Fitting an antibody to a bacterial response regulator

A protein surface that mixes exposed hydrophobic groups with charged ones poses an awkward problem: a binder must cover the oily patches without burying polar atoms that have no partner. This site on a DNA-binding response regulator from Eubacteriales was such a surface, with methionine, tyrosines and alanines lying among acidic and basic side chains.

The target sequence was: MRSIVVSMQNMLLSEAVARTLAETGEFRVEQVLPGKTSDTFSLCRAMQADILLMEVSRLPAYTLENRLKLIACVRKVMPSCKFVLLCDENVDPELAHRVMIVRQDRLIDAFLYASVTHAYLTAALDAL

The starting binder was an antibody Fv, with heavy and light variable domains: VH: EVQLVESGGGLVQPGGSLRLSCAASGFKRSTGLMSWVRQAPGKGLEWVSLIYGKGQTNYADSVKGRFIISRDNSKNTLYLQMNSLRAEDTAVYYCARFDGYPDTFVWGQGTTVTVSS VL: DIQLTQSPSFLSASVGDRVTITCRASQGISIRLAWYQQKPGKAPKLLIYGAKLLDSGVPSRFSGSGSGTEFKLTISSLQPEDFATYYCQQLPSDDALTFGQGTRLEIK

Here is the predicted structure of the unmutated complex.
């Protein structure tokens, strides 16, 4: 069973993602509460997270820049951890494109649209 | 590095059956999302079916009830059981796999099915 | 069910021409659109994903644009190796794949 840490801006999205992943029986899921993004590093360490899944937005704690800084820190101490960024392409298609470029440059392992189905979400993470 | 190889195509009479296989290699996991896509001679690409790593499936209306998609994750192999074949099922059948990157597929080279009397 | 409609179905052009192929979706799909090139006897090859991002190794003469319901693939200066059929595809939102009907590009 792989451990995953989930950090979303929206609490309902975070709970939906966590439930979807837990229902597979393949993931042990822990959520970083919205507004508590500073806890993400320590939670990844405590869980020995296999995957860190994070939402990206224009809000200060959730920017692409801040998420990439966090990823760099986690990677130094947990080099086998996989990193996935999710962006709501309906709200901010230009930010979604920037995240896709970050994936193309191999700075993260996967990108997800916010509009993916539950089945696609689990299949994409299971492929990592 | 990653590769999909289809097999099992051939000539079959209407009403007959064939089973296609797709062997996957070079992927990190055996449970990726997989799909069959076909192309009739001179025609466009037509989605046939997909299967998730846990076995959830979906089918195009044109094949529902006649085709059965399945997988053996221990062999990293995708199957398509095609029953009650019709002339309009004549096509090249491609195996495709999502590589965890949301807009991309890895494709096989295809296997040809000809349904003719 | 989302339908993708390409226009034109056939296009004939000369080397060096600028060509544009359009894909229209029956419902808004944001930027979740890919373009594929397929040469005779070959599997489709990904050109563009996310409506506008070039896949690795794709020549810069290819470009994609659009969002919502209307998308375009442009080849800025047509080369002989660009003779092919082009397909748009959207990322499944209902556990199905959707392709446009294709555009055959012939070089004069």
């Amino acid at each position: 069973m792989r451990s995953i840490v989930v950090s979303m801006q929206n609490m309902l999205l975070s709970e939906a993602v966590a439930r979807t992943l837990a229902e597979t029986g393949e993931f042990r899921v822990e959520q970083v509460l919205p507004g508590k993004t500073s806890d993400t590093f320590s939670l990844c360490r405590a869980m020995q997270a296999d995957i860190l899944l994070m939402e990206v937005s224009r809000l200060p704690a959730y920017t692409l820049e801040n998420r990439l800084k966090l990823i760099a820190c986690v990677r130094k101490v947990m080099p086998s951890c996989k990193f996935v960024l999710l962006c709501d392409e309906n709200v901010d298609p230009e930010l979604a494109h920037r995240v896709m470029i970050v994936r193309q440059d191999r700075l993260i392992d996967a990108f997800l649209y916010a509009s993916v189905t539950h089945a696609y979400l689990t299949a994409a993470l299971d492929a990592l | 590095e990653v590769q999909l190889v289809e097999s099992g195509g051939g000539l079959v009479q209407p009403g007959g059956s064939l089973r296609l296989s797709c062997a996957a290699s070079g992927f990190k996991r055996s449970t990726g999302l997989m799909s069959w896509v076909r192309q009739a001679p001179g025609k466009g690409l037509e989605w046939v079916s997909l299967i998730y790593g846990k076995g959830q499936t979906n089918y195009a209306d044109s094949v529902k009830g006649r085709f059965i998609i399945s997988r053996d994750n221990s062999k990293n192999t995708l199957y398509l059981q095609m029953n009650s074949l019709r002339a309009e099922d004549t096509a090249v059948y491609y195996c495709a796999r999502f590589d965890g990157y949301p807009d991309t597929f890895v494709w096989g080279q295809g296997t040809t099915v000809t349904v003719s009397s | 069910d989302i339908q993708l409609t390409q226009s034109p179905s056939f296009l004939s052009a000369s080397v060096g021409d600028r060509v544009t192929i359009t894909c229209r979706a029956s419902q808004g799909i944001s930027i979740r659109l890919a373009w594929y090139q397929q040469k005779p006897g070959k599997a489709p090859k990904l050109l563009i994903y996310g409506a506008k991002l070039l896949d690795s190794g794709v020549p810069s003469r290819f470009s994609g644009s659009g969002s919502g319901t209307e998308f375009k693939l442009t080849i800025s200066s047509l080369q002989p190796e660009d003779f092919a059929t082009y397909y748009c595809q959207q990322l499944p939102s209902d556990d199905a794949l959707t392709f446009g009907q294709g555009t055959r590009l012939e070089i004069k």

Residues are numbered sequentially along each chain, without an antibody numbering scheme, and binder residues are labelled heavy or light. All structures and outcomes here were computed, and none was checked by experiment. Each variant added one mutation to the running best, which at first was the starting design.

With heavy G100P, the complex was predicted to be about as stable as before. The glycine, in CDR-H3, had only grazed target A110 and A127. Proline packed against target Y120 and A124, while light L53 lost contact with target H97. The added packing brought no net benefit, and glycine stayed.

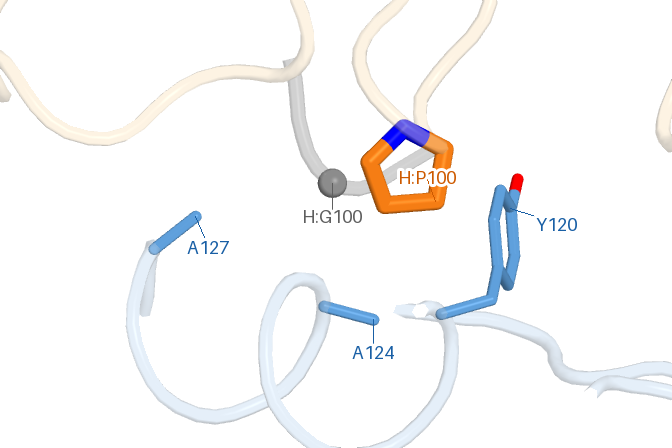
Heavy G100P near target Y120, A124 and A127, with the old side chain gray, the new one orange and target residues blue. These views use one predicted model apiece and draw its polar contacts as dashes; only those that persist from model to model count as bonds in the text.

With light G50S included, the binder was expected to fall far behind the running best. This CDR-L2 glycine had hydrogen-bonded through its backbone to target H97. Serine traded that bond for one to target Y113 and packed against target M100. Light I31 also came away from target P93, and heavy L33 from target Y120. Even a small side chain probably forced the surfaces to shift, and the mutation was dropped.

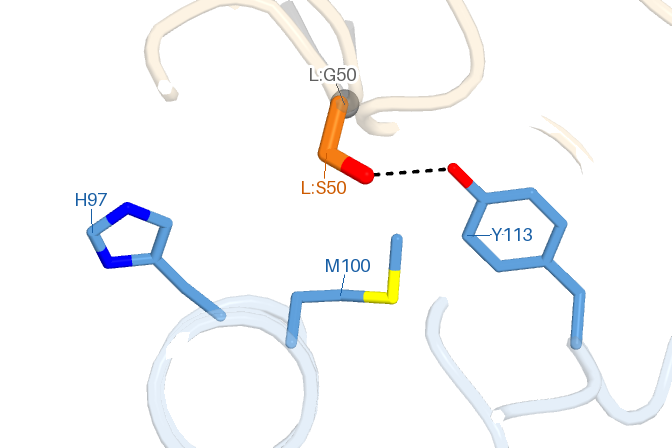
Light G50S with target H97, M100 and Y113.

Against the target, the light D55Q variant performed on par with the running best in the prediction. The aspartate, at the end of CDR-L2, had brushed target Q104, and glutamine made no lasting contact. Light S30 gained packing against target E89 as light Y49 lost it against target M100. The charge here seemed to matter little, and the design was left unchanged.

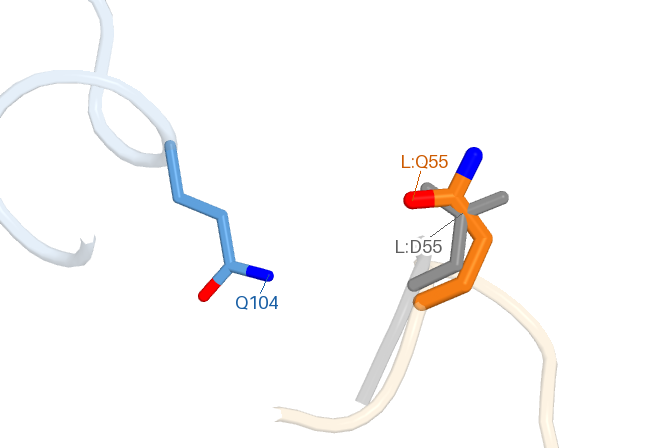
Light D55Q beside target Q104.

Predicted binding after heavy K28Q was also level with that of the running best. The CDR-H1 lysine had sat near target K82, positive charge against positive charge, whereas neutral glutamine merely skimmed it. Removing a repulsion can help, but flexible lysines in water may already avoid each other cheaply. The lysine was retained.

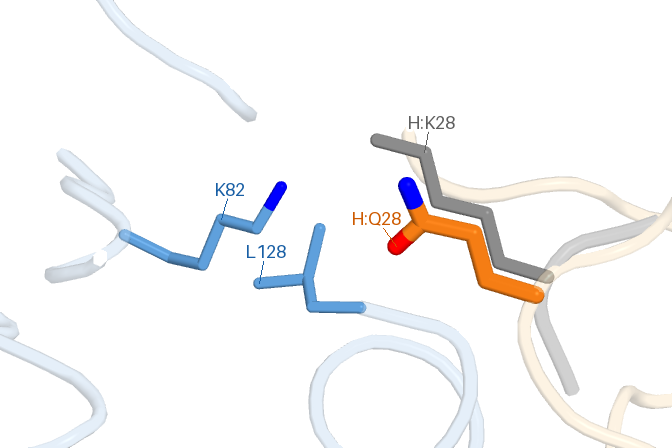
Heavy K28Q with target K82 and L128.

Light K52T amounted to a predicted setback. This CDR-L2 lysine had formed a salt bridge with target E94 and lain against target H97. Threonine, short and uncharged, lost the bridge and hardly reached the histidine, and heavy L33 again left target Y120. Lysine's combination of reach and charge appeared useful, so it stayed.

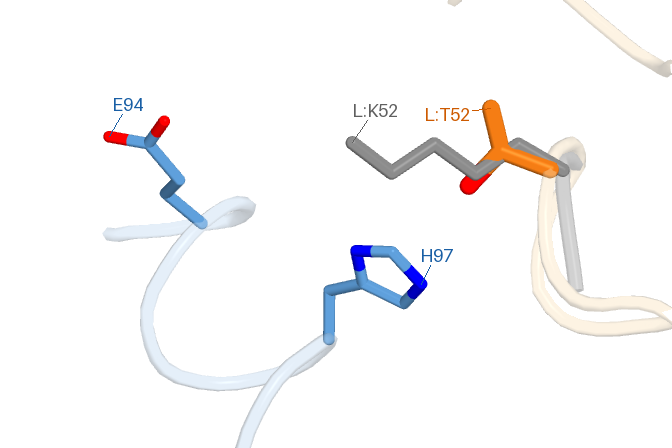
Light K52T with target E94 and H97.

Heavy F98V registered as a possible neutral change in predicted affinity. The CDR-H3 phenylalanine had packed against target Y120, which the smaller valine scarcely met, and light L91 lost its packing against target Y113. The contacts did not explain why these losses cost so little. The variant was not adopted.

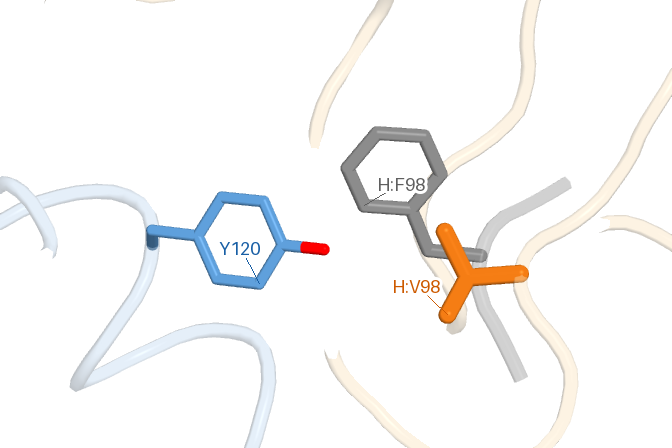
Heavy F98V beside target Y120.

Once the binder acquired light Y49E, the modelled complex was about as stable as before. The framework tyrosine, just ahead of CDR-L2, had packed against target M100 and hydrogen-bonded to target Q104. Glutamate did both and added a salt bridge to target R103. The cost of pulling water away from the charges may have offset that gain, and tyrosine remained.

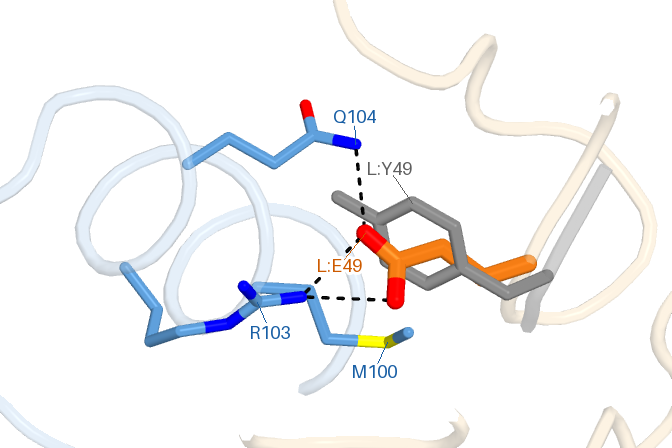
Light Y49E with target M100, R103 and Q104.

Carrying heavy G100N, the binder was predicted to track the running best closely. Where the CDR-H3 glycine had made only glancing contact, asparagine packed against target A110 and A124 and hydrogen-bonded to the A124 backbone. Light S30 picked up packing with target E89, while light Y49 lost it with target M100. As with proline, there seemed to be room but little reward, and glycine was kept.

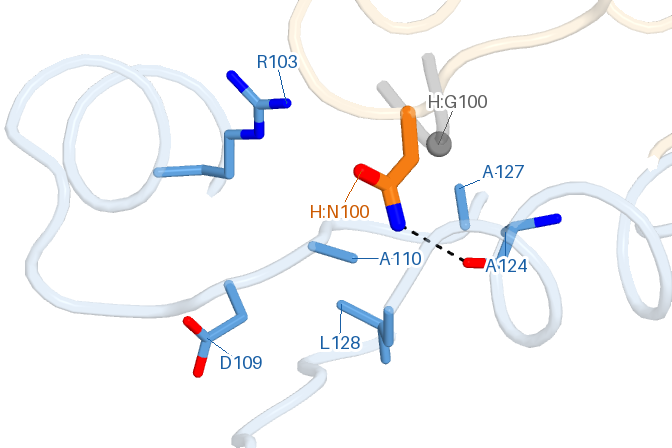
Heavy G100N among target A110, A124, A127 and their neighbours.

The light R32G variant performed far worse than the running best in the prediction. This CDR-L1 arginine had packed against target E89 and Y113, formed a salt bridge with E89 and hydrogen-bonded to target S115. Glycine left only a faint touch on Y113. Light I31 also lost target P93, and heavy R29 lost target L128. The arginine, which stayed, probably anchored the loop by supplying shape, charge and hydrogen bonding together.

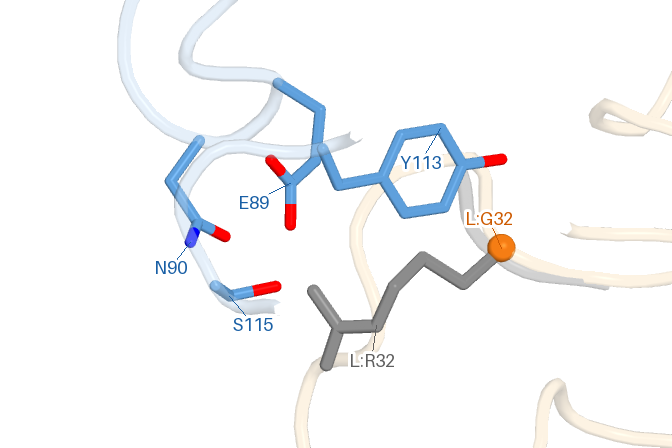
Light R32G with target E89, N90, Y113 and S115.

Predicted binding after light G50N was far worse than that of the running best. Glycine had offered its backbone to target H97, but with asparagine no reliable binding arrangement emerged, so there were no new contacts to interpret. Together with the serine result, this suggested that this spot in CDR-L2 had little room for a side chain. Glycine stayed.

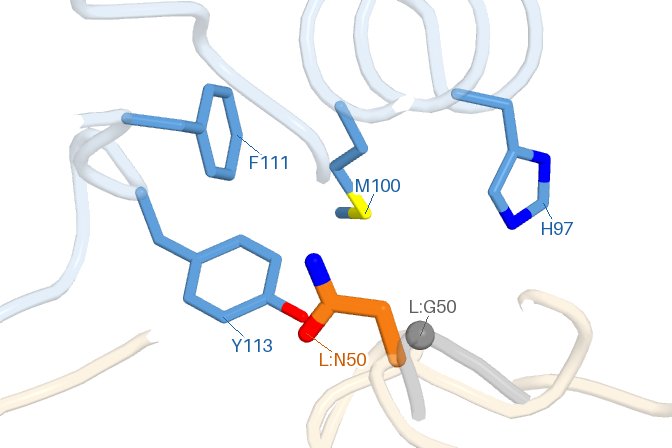
Light G50N, laid onto the earlier design's pose, with target H97, M100, F111 and Y113.

Light L53I came out as a predicted improvement. Leucine at this CDR-L2 position had packed against target H97, M100 and I101, and isoleucine met the same residues, so the contacts alone did not explain the gain. Isoleucine branches closer to the backbone and may have fitted this largely hydrophobic helix face more snugly. The variant became the running best.

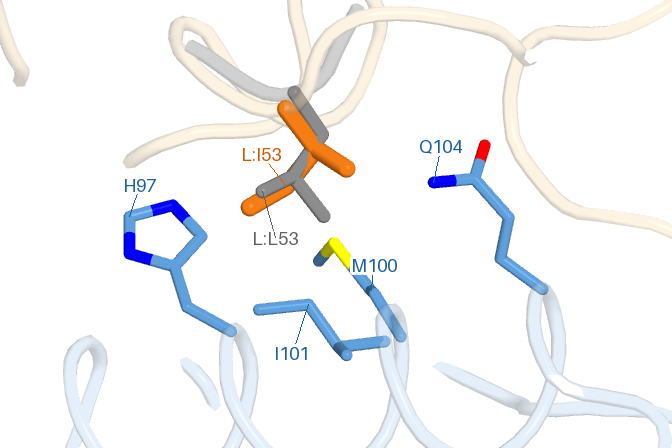
Light L53I with target H97, M100, I101 and Q104.

Heavy Y101Q, added on top of light L53I, signalled a possible gain in predicted affinity and ranked above the running best. The CDR-H3 tyrosine had simply packed against target R103. Glutamine kept that packing, reached target A110, and hydrogen-bonded to both R103 and the backbone of target F111. Its amide can donate and accept hydrogen bonds, which probably suited this polar spot.

The surroundings shifted too. Light P92 gained packing against target Y113, while light L91 lost it and heavy D103 lost its hydrogen bond to that tyrosine. Heavy L33 came away from target Y120. The mutation was carried forward in the new running best.

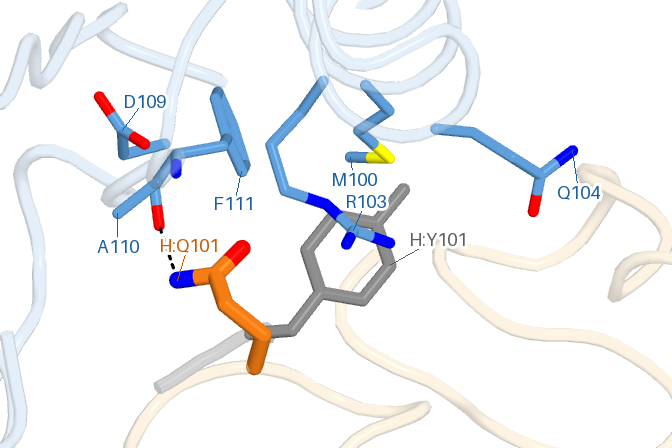
Heavy Y101Q among target R103, A110, F111 and their neighbours.

With light S93N, the complex was expected to be about as stable as before. The CDR-L3 serine had grazed target T117, and asparagine grazed both T117 and S115 without settling against either. The position seemed peripheral, and serine was retained.

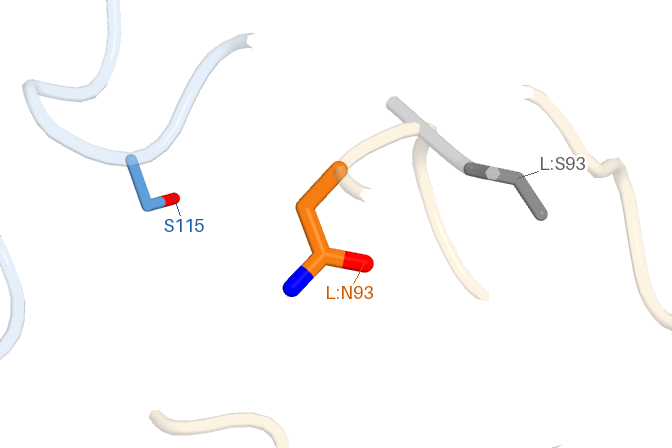
Light S93N beside target S115.

When light S30F was included, the binder was predicted to underperform the running best by a wide margin. This CDR-L1 serine had hydrogen-bonded to the backbone of target E89. Phenylalanine gave up that bond and spread across target E89, P93, A96, H97 and Y113. Light I53 gained packing with target Q104, but light I31 lost its hold on target E89, P93 and Y113. The ring apparently took over surface its neighbour already covered, and it was not kept.

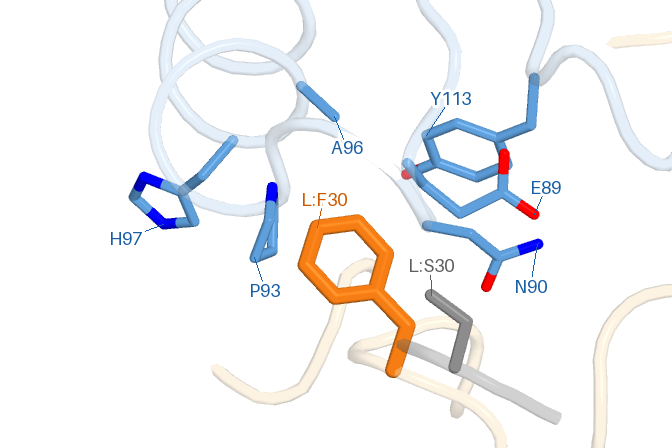
Light S30F with target E89, N90, P93, A96, H97 and Y113.

Against the target, the heavy Y52R variant fared far worse than the running best in the prediction. The CDR-H2 tyrosine had rested on target A119 and A123, while arginine reached only A119. Heavy F98 gained contact with target A123, and heavy R29 gained target R2 but lost A127. Light I31 left target P93, and light Y49 lost its hydrogen bond to target Q104. Small nonpolar alanines likely suited a flat ring better than a flexible, charged chain, so tyrosine stayed.

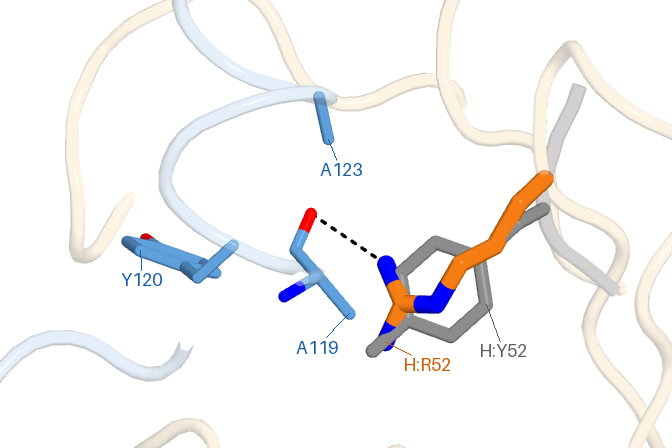
Heavy Y52R with target A119, Y120 and A123.

Predicted binding after light S30R was worse than that of the running best. In place of serine's bond to the target E89 backbone, arginine formed a salt bridge with E89 and packed against it, N90 and S115. Heavy R29 gained contact with target R2, but light R32 lost its packing against target E89, and light P92 against target Y113. Like phenylalanine, this larger residue seemed to compete with a CDR-L1 neighbour, and serine remained.

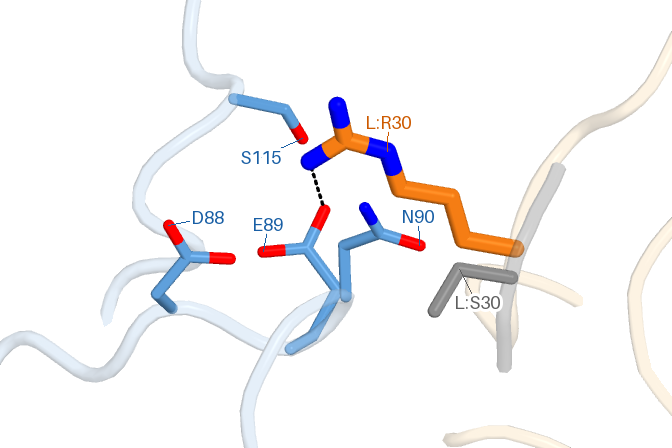
Light S30R with target D88, E89, N90 and S115.

The best design overall combined light L53I and heavy Y101Q. It was predicted to bind better than the start, with a confidently modelled interface.

Its sequence was: VH: EVQLVESGGGLVQPGGSLRLSCAASGFKRSTGLMSWVRQAPGKGLEWVSLIYGKGQTNYADSVKGRFIISRDNSKNTLYLQMNSLRAEDTAVYYCARFDGQPDTFVWGQGTTVTVSS VL: DIQLTQSPSFLSASVGDRVTITCRASQGISIRLAWYQQKPGKAPKLLIYGAKILDSGVPSRFSGSGSGTEFKLTISSLQPEDFATYYCQQLPSDDALTFGQGTRLEIK

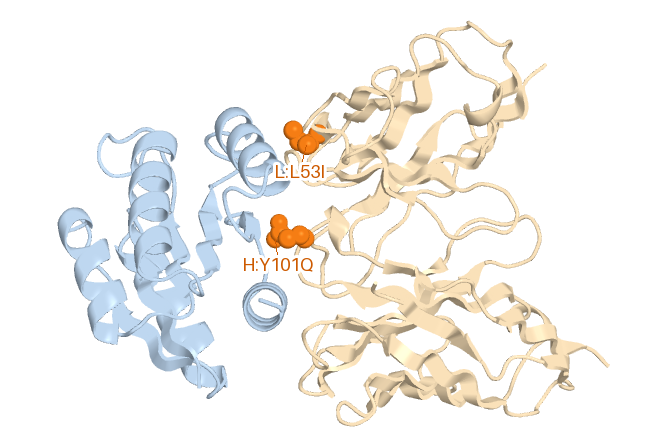
The whole final complex, with the target pale blue, the binder pale orange and the side chains that differ from the start as orange spheres.

For this target, the predictions favored a close-fitting light chain with well-placed positive charges: arginine at light 32 for target E89, Y113 and S115, and lysine at light 52 for target E94. They favored glycine at light 50 against target H97, a small hydrogen-bonding serine at light 30, and isoleucine at light 53 on the patch around target M100 and I101. On the heavy chain, they preferred an aromatic ring at position 52 over target A119 and A123, and a glutamine amide at 101 facing target R103 and the F111 backbone.

The substitutions tried at heavy 28, 98 and 100 and light 49, 55 and 93 made little predicted difference. The changes to avoid, by these predictions, were adding a side chain at light 50, adding bulk at light 30, stripping the long basic residues from light 32 or 52, and putting arginine over the target's alanines. New contacts were a poor guide on their own, especially when a neighbouring residue lost its own to make room.